The target is an HTH gntR-type domain-containing protein from Actinomycetes.

Target sequence: MNGFISLDAASPVPPFEQIRSRVAELIVSGALTGGQRLPAVRQLAGDLRVAPGTVARAYKELETAGLLITRRGAGTRVAPGWPTSASERPDLLARVMGGAVGRARALGFSDAEIAGCVERELRRGAEDSRAEF

Starting nanobody, numbered sequentially along the chain: QVQLVESGGGVVQPGRSLRLSCAASGFTVSNNAMGWYRQAPGKQRELVASIYSSGGITYYADSVKGRFTISRDNSKNTMYLQMNSLKPEDTAVYYCAKFQLDYNLRPKNVWGQGTQVTVSS

Backbone model:
Amino acid sequence: MNGFISLDAASPVPPFEQIRSRVAELIVSGALTGGQRLPAVRQLAGDLRVAPGTVARAYKELETAGLLITRRGAGTRVAPGWPTSASERPDLLARVMGGAVGRARALGFSDAEIAGCVERELRRGAEDSRAEF
Amino acid sequence: QVQLVESGGGVVQPGRSLRLSCAASGFTVSNNAMGWYRQAPGKQRELVASIYSSGGITYYADSVKGRFTISRDNSKNTMYLQMNSLKPEDTAVYYCAKFQLDYNLRPKNVWGQGTQVTVSS
Repeated sequence: MNGFISLDAASPVPPFEQIRSRVAELIVSGALTGGQRLPAVRQLAGDLRVAPGTVARAYKELETAGLLITRRGAGTRVAPGWPTSASERPDLLARVMGGAVGRARALGFSDAEIAGCVERELRRGAEDSRAEF
Repeated sequence: QVQLVESGGGVVQPGRSLRLSCAASGFTVSNNAMGWYRQAPGKQRELVASIYSSGGITYYADSVKGRFTISRDNSKNTMYLQMNSLKPEDTAVYYCAKFQLDYNLRPKNVWGQGTQVTVSS
């Protein structure tokens, strides 16, 4: 778990949002599945060298989003029913990619530049997978 | 346009029951993860119960487990919360939500306007 989360101190994104978005990503991708226990707030805060309130805020926002549930005295778990059904995965991909493409166009990138970037990112992922052998 | 409208709130005595309804439009309740939240005065909004698209899997907060039942009726496109053995600490505004994420995986839930439940003698 802790090895899946790191903070970029140079990022303008606040630490709590970096934690929230990464945990959400792990849940949506299926790397964390329904019922799986997350680290205690103090443990993760220690590992990431942030205040416990930073992690607690991230966990609370994920609870509000329906991605996490908290058990009294026992900790925080991924909400049941994650990952979503296979029938919902194409809609999720379309939402993610449509938002990214829309933002890139708004920043002035051409369709060719966007397509080229996507292709390079897909190739990078394949190389990273091979490198792990 | 996605909309959620809650109803069924009211004032009841402890030990009684209420059924909340959440009428949905713009999407099909059976194909979406949804939940009931509540917010008491001065407290943060908390998840009470949820129901998921995969096979009707459900979750309940410990404080309501065994007393509350979440369900849905696909023919009426409506989600329900059956609340039995109500206690004064169940007093809150109850909200239904459709769980939804934006392209950055930030919460973008659709919320209803809320319905008041008051449990008092």

All structures and binding effects here are computed, and none is measured in an experiment.

The first variant carries Arg106Ala in the binder's CDR3 and is a better predicted binder than the starting design. Arg106 forms a salt bridge with target Glu17, but it also lies against target Arg20, another positive charge. Alanine gives up the bridge and only grazes Arg20. Relief from repulsion plausibly outweighs the lost attraction. This variant becomes the reference.

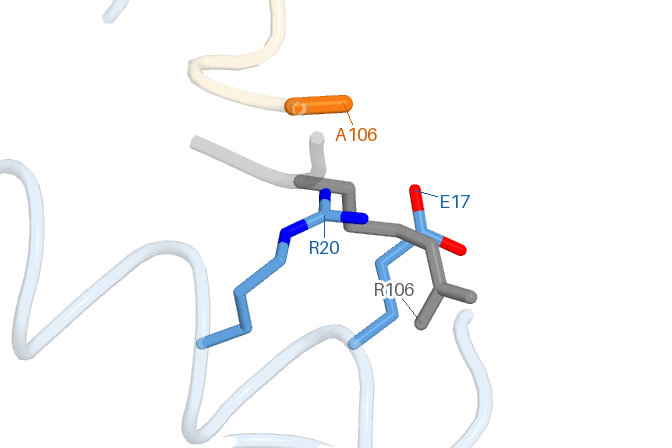
Arg106Ala beside target Glu17 and Arg20, with the old side chain in gray, the new one in orange and target residues in blue. Here and below, any dashes link polar atoms that lie close in one sampled model; some don't hold up in repeat predictions, and the text doesn't count them.

Asn109Arg, also in CDR3, has a strongly negative predicted effect. Asn109 hydrogen-bonds to the backbone of target Thr64, whereas the arginine variant cannot be placed reliably on the target. A long, charged side chain may fit badly where a short amide meets the backbone, though no new contacts are available to confirm this. Asn109 stays.

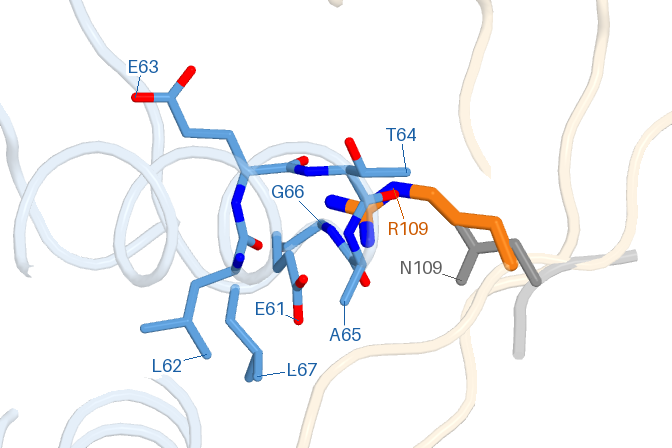
Asn109Arg, overlaid on the earlier pose, near target Glu63, Thr64 and Ala65.

Pairing Asn31Lys in CDR1 with Ala106Arg in CDR3 gives a poorer predicted binder. Asn31 has no consistent target partner, and lysine only brushes target Glu88. Arg106 regains both its salt bridge to target Glu17 and its closeness to the like-charged Arg20. The first variant suggests that restoring this arginine could account for the decline, leaving the effect of Lys31 unknown. Neither mutation is kept.

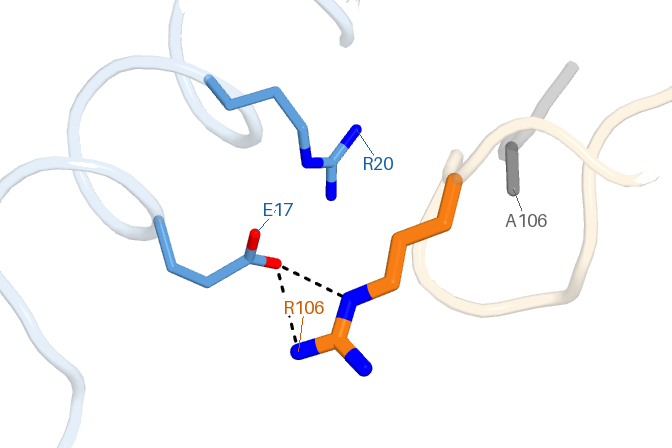
Ala106Arg with target Glu17 and Arg20.

Ile57Phe in CDR2 and Phe99Met in CDR3 come together, and the predicted effect is positive. Ile57 rests on target Pro80 alone, while the phenyl ring spans both Pro80 and Ile69, nonpolar partners that suit it. Met99 takes over the contacts of Phe99 with target Gly66 and Trp82. Elsewhere, binder Ala33 now meets Trp82, binder Tyr52 gains a hydrogen bond to the Gly66 backbone, and binder Asn109 loses its bond to Thr64. This comparison cannot divide the credit between the mutations. Both enter the reference.

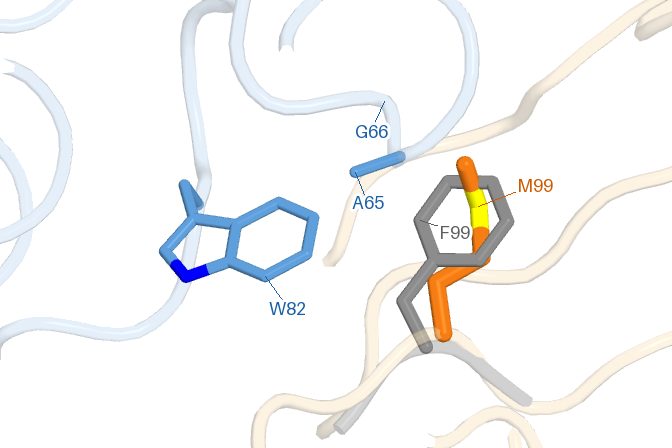
Phe99Met near target Ala65, Gly66 and Trp82, with the old binder overlaid on the new pose.

With Met99Val and Tyr103Glu, both in CDR3, the variant is a much poorer predicted binder. In the reference, Met99 lies against target Gly66 and Trp82, and Tyr103 against target Gly99. The variant has no dependable binding geometry. A short, branched valine may fail to fill the space, or glutamate may be a poor substitute for an aromatic ring, but these possibilities cannot be separated. Both mutations are dropped.

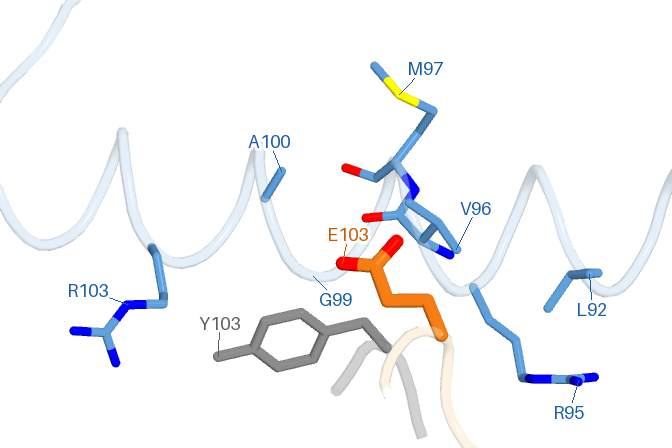
Tyr103Glu, overlaid on the earlier pose, near target Arg95, Val96, Gly99 and Arg103.

For Phe57Trp in CDR2, the predicted effect is strongly negative. Tryptophan touches the same target residues as phenylalanine, Ile69 and Pro80, so the contacts do not explain the result. The larger ring system may simply be harder to accommodate. The reference keeps Phe57.

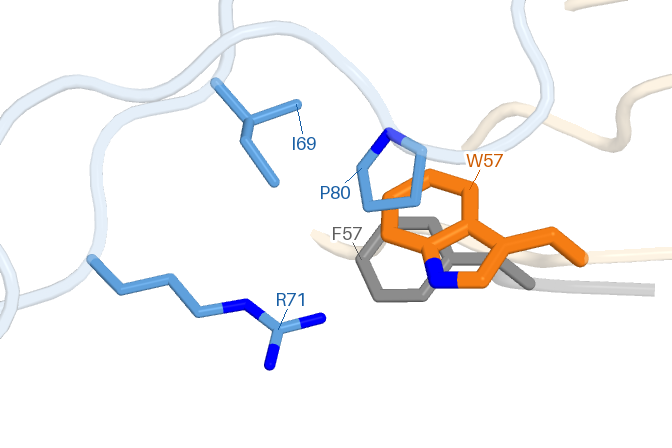
Phe57Trp with target Ile69, Arg71 and Pro80.

Phe57Ile, which restores the original CDR2 residue while leaving Met99 in place, yields a much poorer predicted binder. Isoleucine holds on to target Pro80 but no longer reaches Ile69. Binder Ser53 gains a hydrogen bond to target Glu88, and binder Lys98 comes near the like charge of target Arg95. By isolating position 57, this variant shows that phenylalanine matters to the earlier gain from the paired mutations, probably through its wider nonpolar contact. The reference is unchanged.

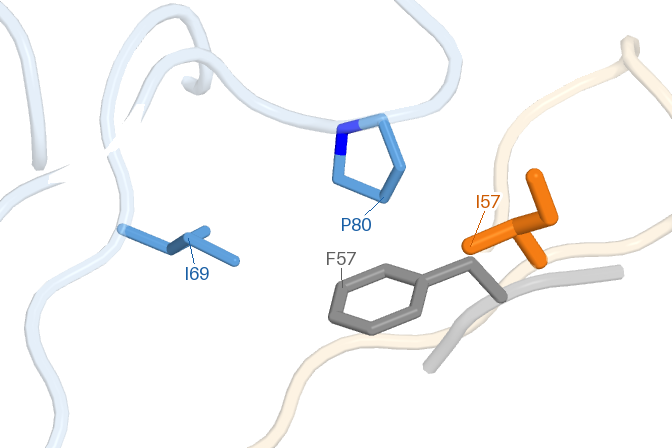
Phe57Ile beside target Ile69 and Pro80.

In CDR1, Asn32Tyr has a large negative predicted effect. Asn32 makes no lasting contact with the target, and tyrosine only skims target Ser87 and Glu88. Such light contacts do not account for so large a change. One possibility is that the bulky ring disturbs the binder's own loops. The mutation is discarded.

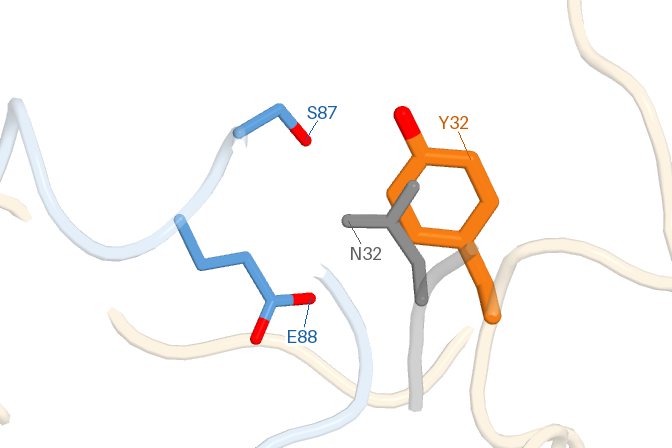
Asn32Tyr near target Ser87 and Glu88.

The CDR3 variant Asn104Trp is a poorer predicted binder. With asparagine, the backbone at this position hydrogen-bonds to target Arg20; with tryptophan, it bonds to target Arg95 instead. The switch suggests that the loop shifts to house the large side chain, which gains no packing against the target in return. Asn104 is retained.

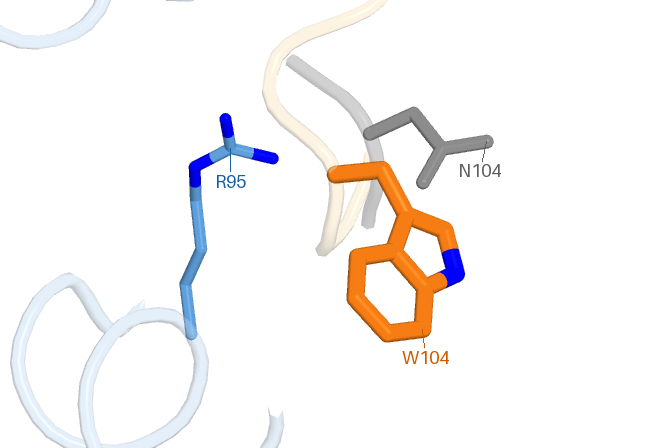
Asn104Trp and target Arg95, with the old binder overlaid on the new pose.

The predicted effect of Phe57Ser in CDR2 is negative. Serine still touches target Pro80 but loses Ile69, and binder Ala33 parts from target Trp82. This again points to the value of covering Ile69. Size alone does not order the results, however, since serine costs less than either isoleucine or tryptophan, so the particular shape of phenylalanine seems to matter. Phe57 remains.

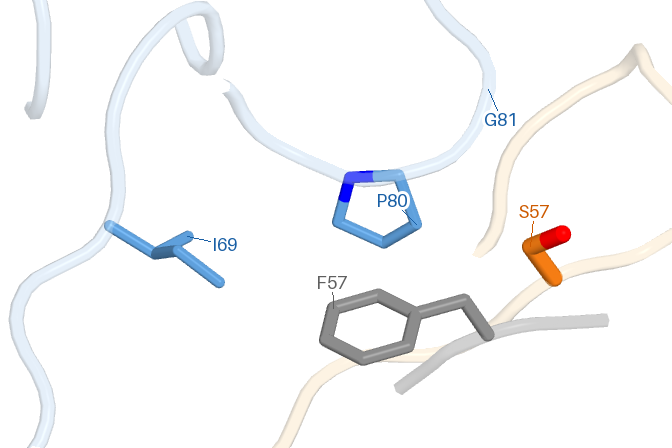
Phe57Ser with target Ile69, Pro80 and Gly81.

Ser54Gly, in the same loop, makes a better predicted binder. Ser54 has only a glancing contact with target Gly81, and glycine has no stable contact at all, so direct interactions do not explain the gain. Glycine can adopt backbone angles that are unfavorable for other residues, which may help CDR2 settle against the target. The mutation joins the reference.

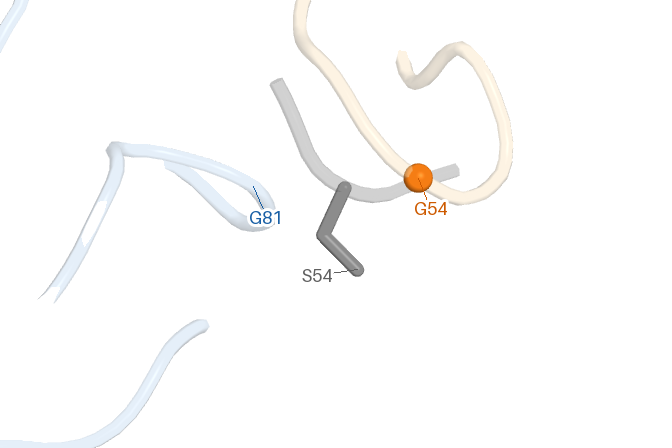
Ser54Gly next to target Gly81.

Tyr52Thr in CDR2 combined with Leu105His in CDR3 has a strongly negative predicted effect. Tyr52 hydrogen-bonds to the backbone of target Gly66 and lies against that residue and the loop from Ala79 to Trp82. Leu105 rests on target Ala24 and Glu25, with its backbone bonded to Arg20. No reliable complex emerges for the variant. Threonine is probably too small to replace the ring, and histidine is more polar than leucine, but either or both could be responsible. Neither is carried forward.

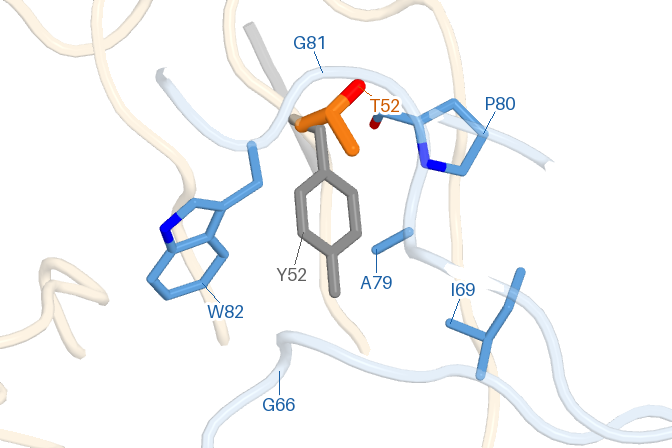
Tyr52Thr, overlaid on the earlier pose, among target Gly66, Ala79, Pro80, Gly81 and Trp82.

Tyr103Trp in CDR3 leaves predicted binding about the same. Tyrosine contacts target Asp91 in the current reference, while tryptophan contacts Val96. The partners of Tyr103 have already varied between designs, which suggests a loosely seated position that accepts either ring. The reference keeps tyrosine.

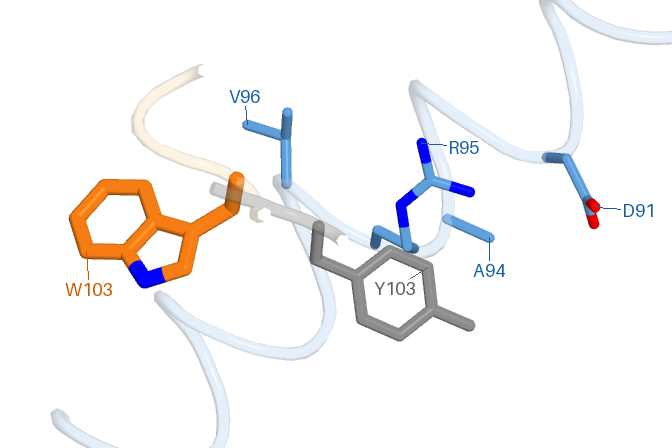
Tyr103Trp with target Asp91, Ala94, Arg95 and Val96.

With Leu105Phe in CDR3, the nanobody is a better predicted binder. Phenylalanine preserves the backbone hydrogen bond to target Arg20 and the contacts with Ala24 and Glu25. It also reaches target Val28, Leu92 and Val96, which leucine does not. These helical residues offer a hydrophobic surface, and covering it with the broader ring is the likely source of the gain. This variant is the new reference.

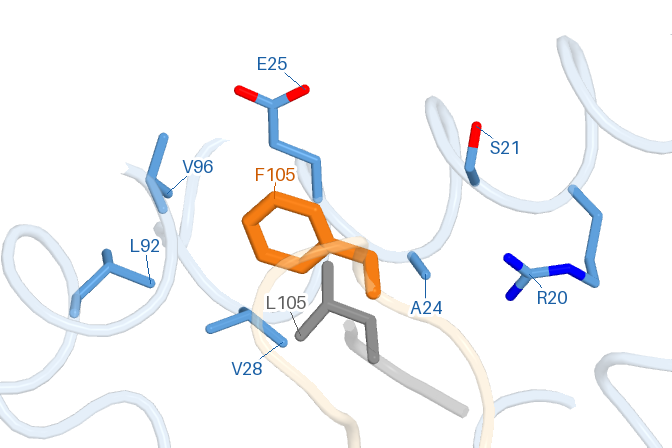
Leu105Phe among target Arg20, Ala24, Glu25, Val28, Leu92 and Val96.

Ala33Arg in CDR1 produces a much poorer predicted binder. Arginine keeps the contact that alanine makes with target Trp82 and adds a hydrogen bond to the backbone of target Ala65, while the backbone of binder Asn104 gains one to target Arg20. However, binder Tyr52 loses its packing against target Gly66 and Ala79, and binder Ser53 loses its backbone-to-backbone bond with target Gly81. The long side chain appears to unseat CDR2, at a cost greater than the new bonds repay. Ala33 stays.

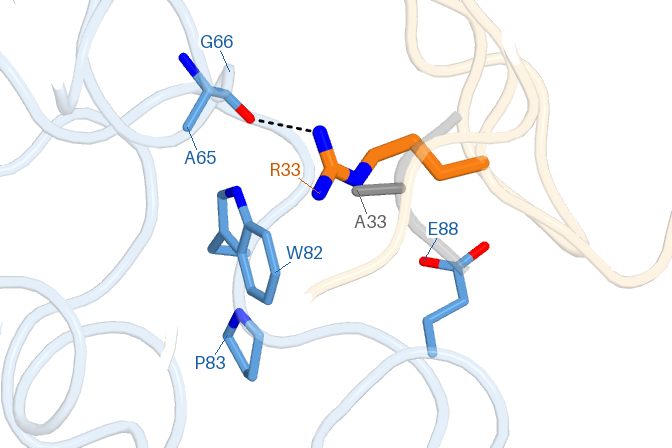
Ala33Arg near target Ala65, Gly66 and Trp82.

Phe57Ile is tried on the current reference, and its predicted effect is strongly negative. As before, this CDR2 position keeps target Pro80 and loses Ile69. The backbone bond between binder Ser53 and target Gly81 also disappears, as does the contact between binder Phe105 and target Leu92. Phe57 may therefore help seat parts of the binder beyond its own site, and it is retained.

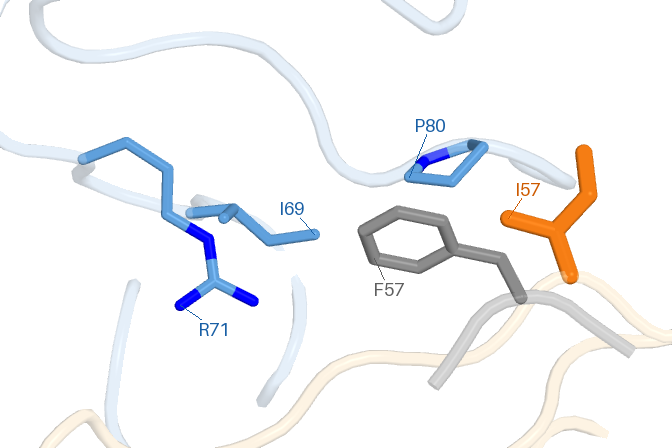
Phe57Ile with target Ile69, Arg71 and Pro80.

The variant with Met99Ala in CDR3 is a much poorer predicted binder. Methionine sits against target Gly66 and Trp82, and with alanine the binder's placement becomes uncertain. Both phenylalanine and methionine reach these residues, so the position probably needs a sizeable nonpolar side chain. The earlier valine variant fits this reading, although it carries a second mutation. Met99 is kept.

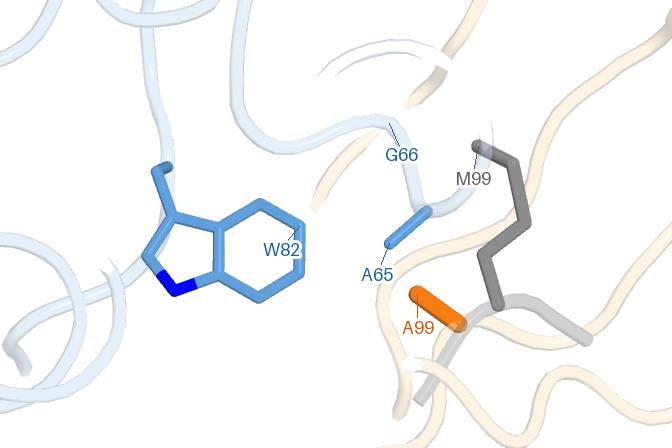
Met99Ala, overlaid on the earlier pose, near target Ala65, Gly66 and Trp82.

The best design overall carries Ser54Gly, Ile57Phe, Phe99Met, Leu105Phe and Arg106Ala. It is a much better predicted binder than the starting nanobody, and its interface is modelled with confidence.

Final sequence: QVQLVESGGGVVQPGRSLRLSCAASGFTVSNNAMGWYRQAPGKQRELVASIYSGGGFTYYADSVKGRFTISRDNSKNTMYLQMNSLKPEDTAVYYCAKMQLDYNFAPKNVWGQGTQVTVSS

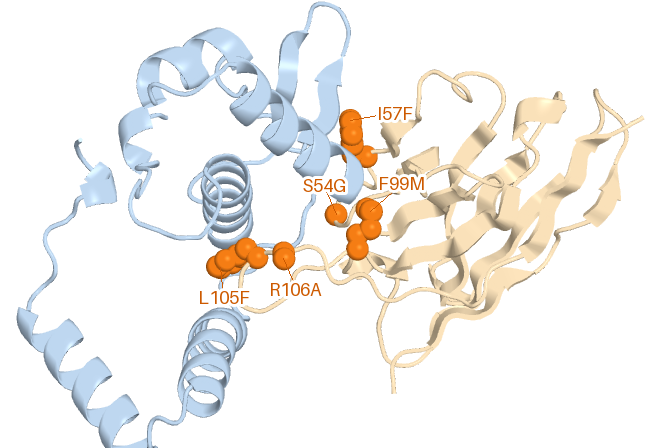
The whole final complex, with the target in pale blue, the binder in pale orange and the side chains that differ from the start as orange spheres.

Against this target, the predictions favor well-fitted nonpolar side chains supported by hydrogen bonds involving the backbone. At binder position 105 they favor phenylalanine, which covers the helical surface around target Ala24, Val28, Leu92 and Val96. At position 57 they favor phenylalanine over isoleucine, serine and tryptophan, bridging target Ile69 and Pro80 alongside binder Tyr59. Around target Gly66 and Trp82, the favored arrangement is a small residue at binder position 33 and a sizeable hydrophobic one such as methionine at 99. Binder Tyr52 makes broad contact there too, though it is never mutated alone.

The modelled hydrogen bonds run from binder Tyr37, Tyr52 and Ser53 to the target backbone at Thr64, Gly66 and Gly81, and from the CDR3 backbone to target Arg20 and Arg95. In the binder, glycine is preferred to serine at 54, and either tyrosine or tryptophan serves at 103. The predictions disfavor arginine at 106, where it sits beside target Arg20, as well as arginine at 33 or 109 and the bulky aromatics tried at 32 and 104. A salt bridge or an added hydrogen bond is not expected to help when it also brings like charges together or displaces existing packing.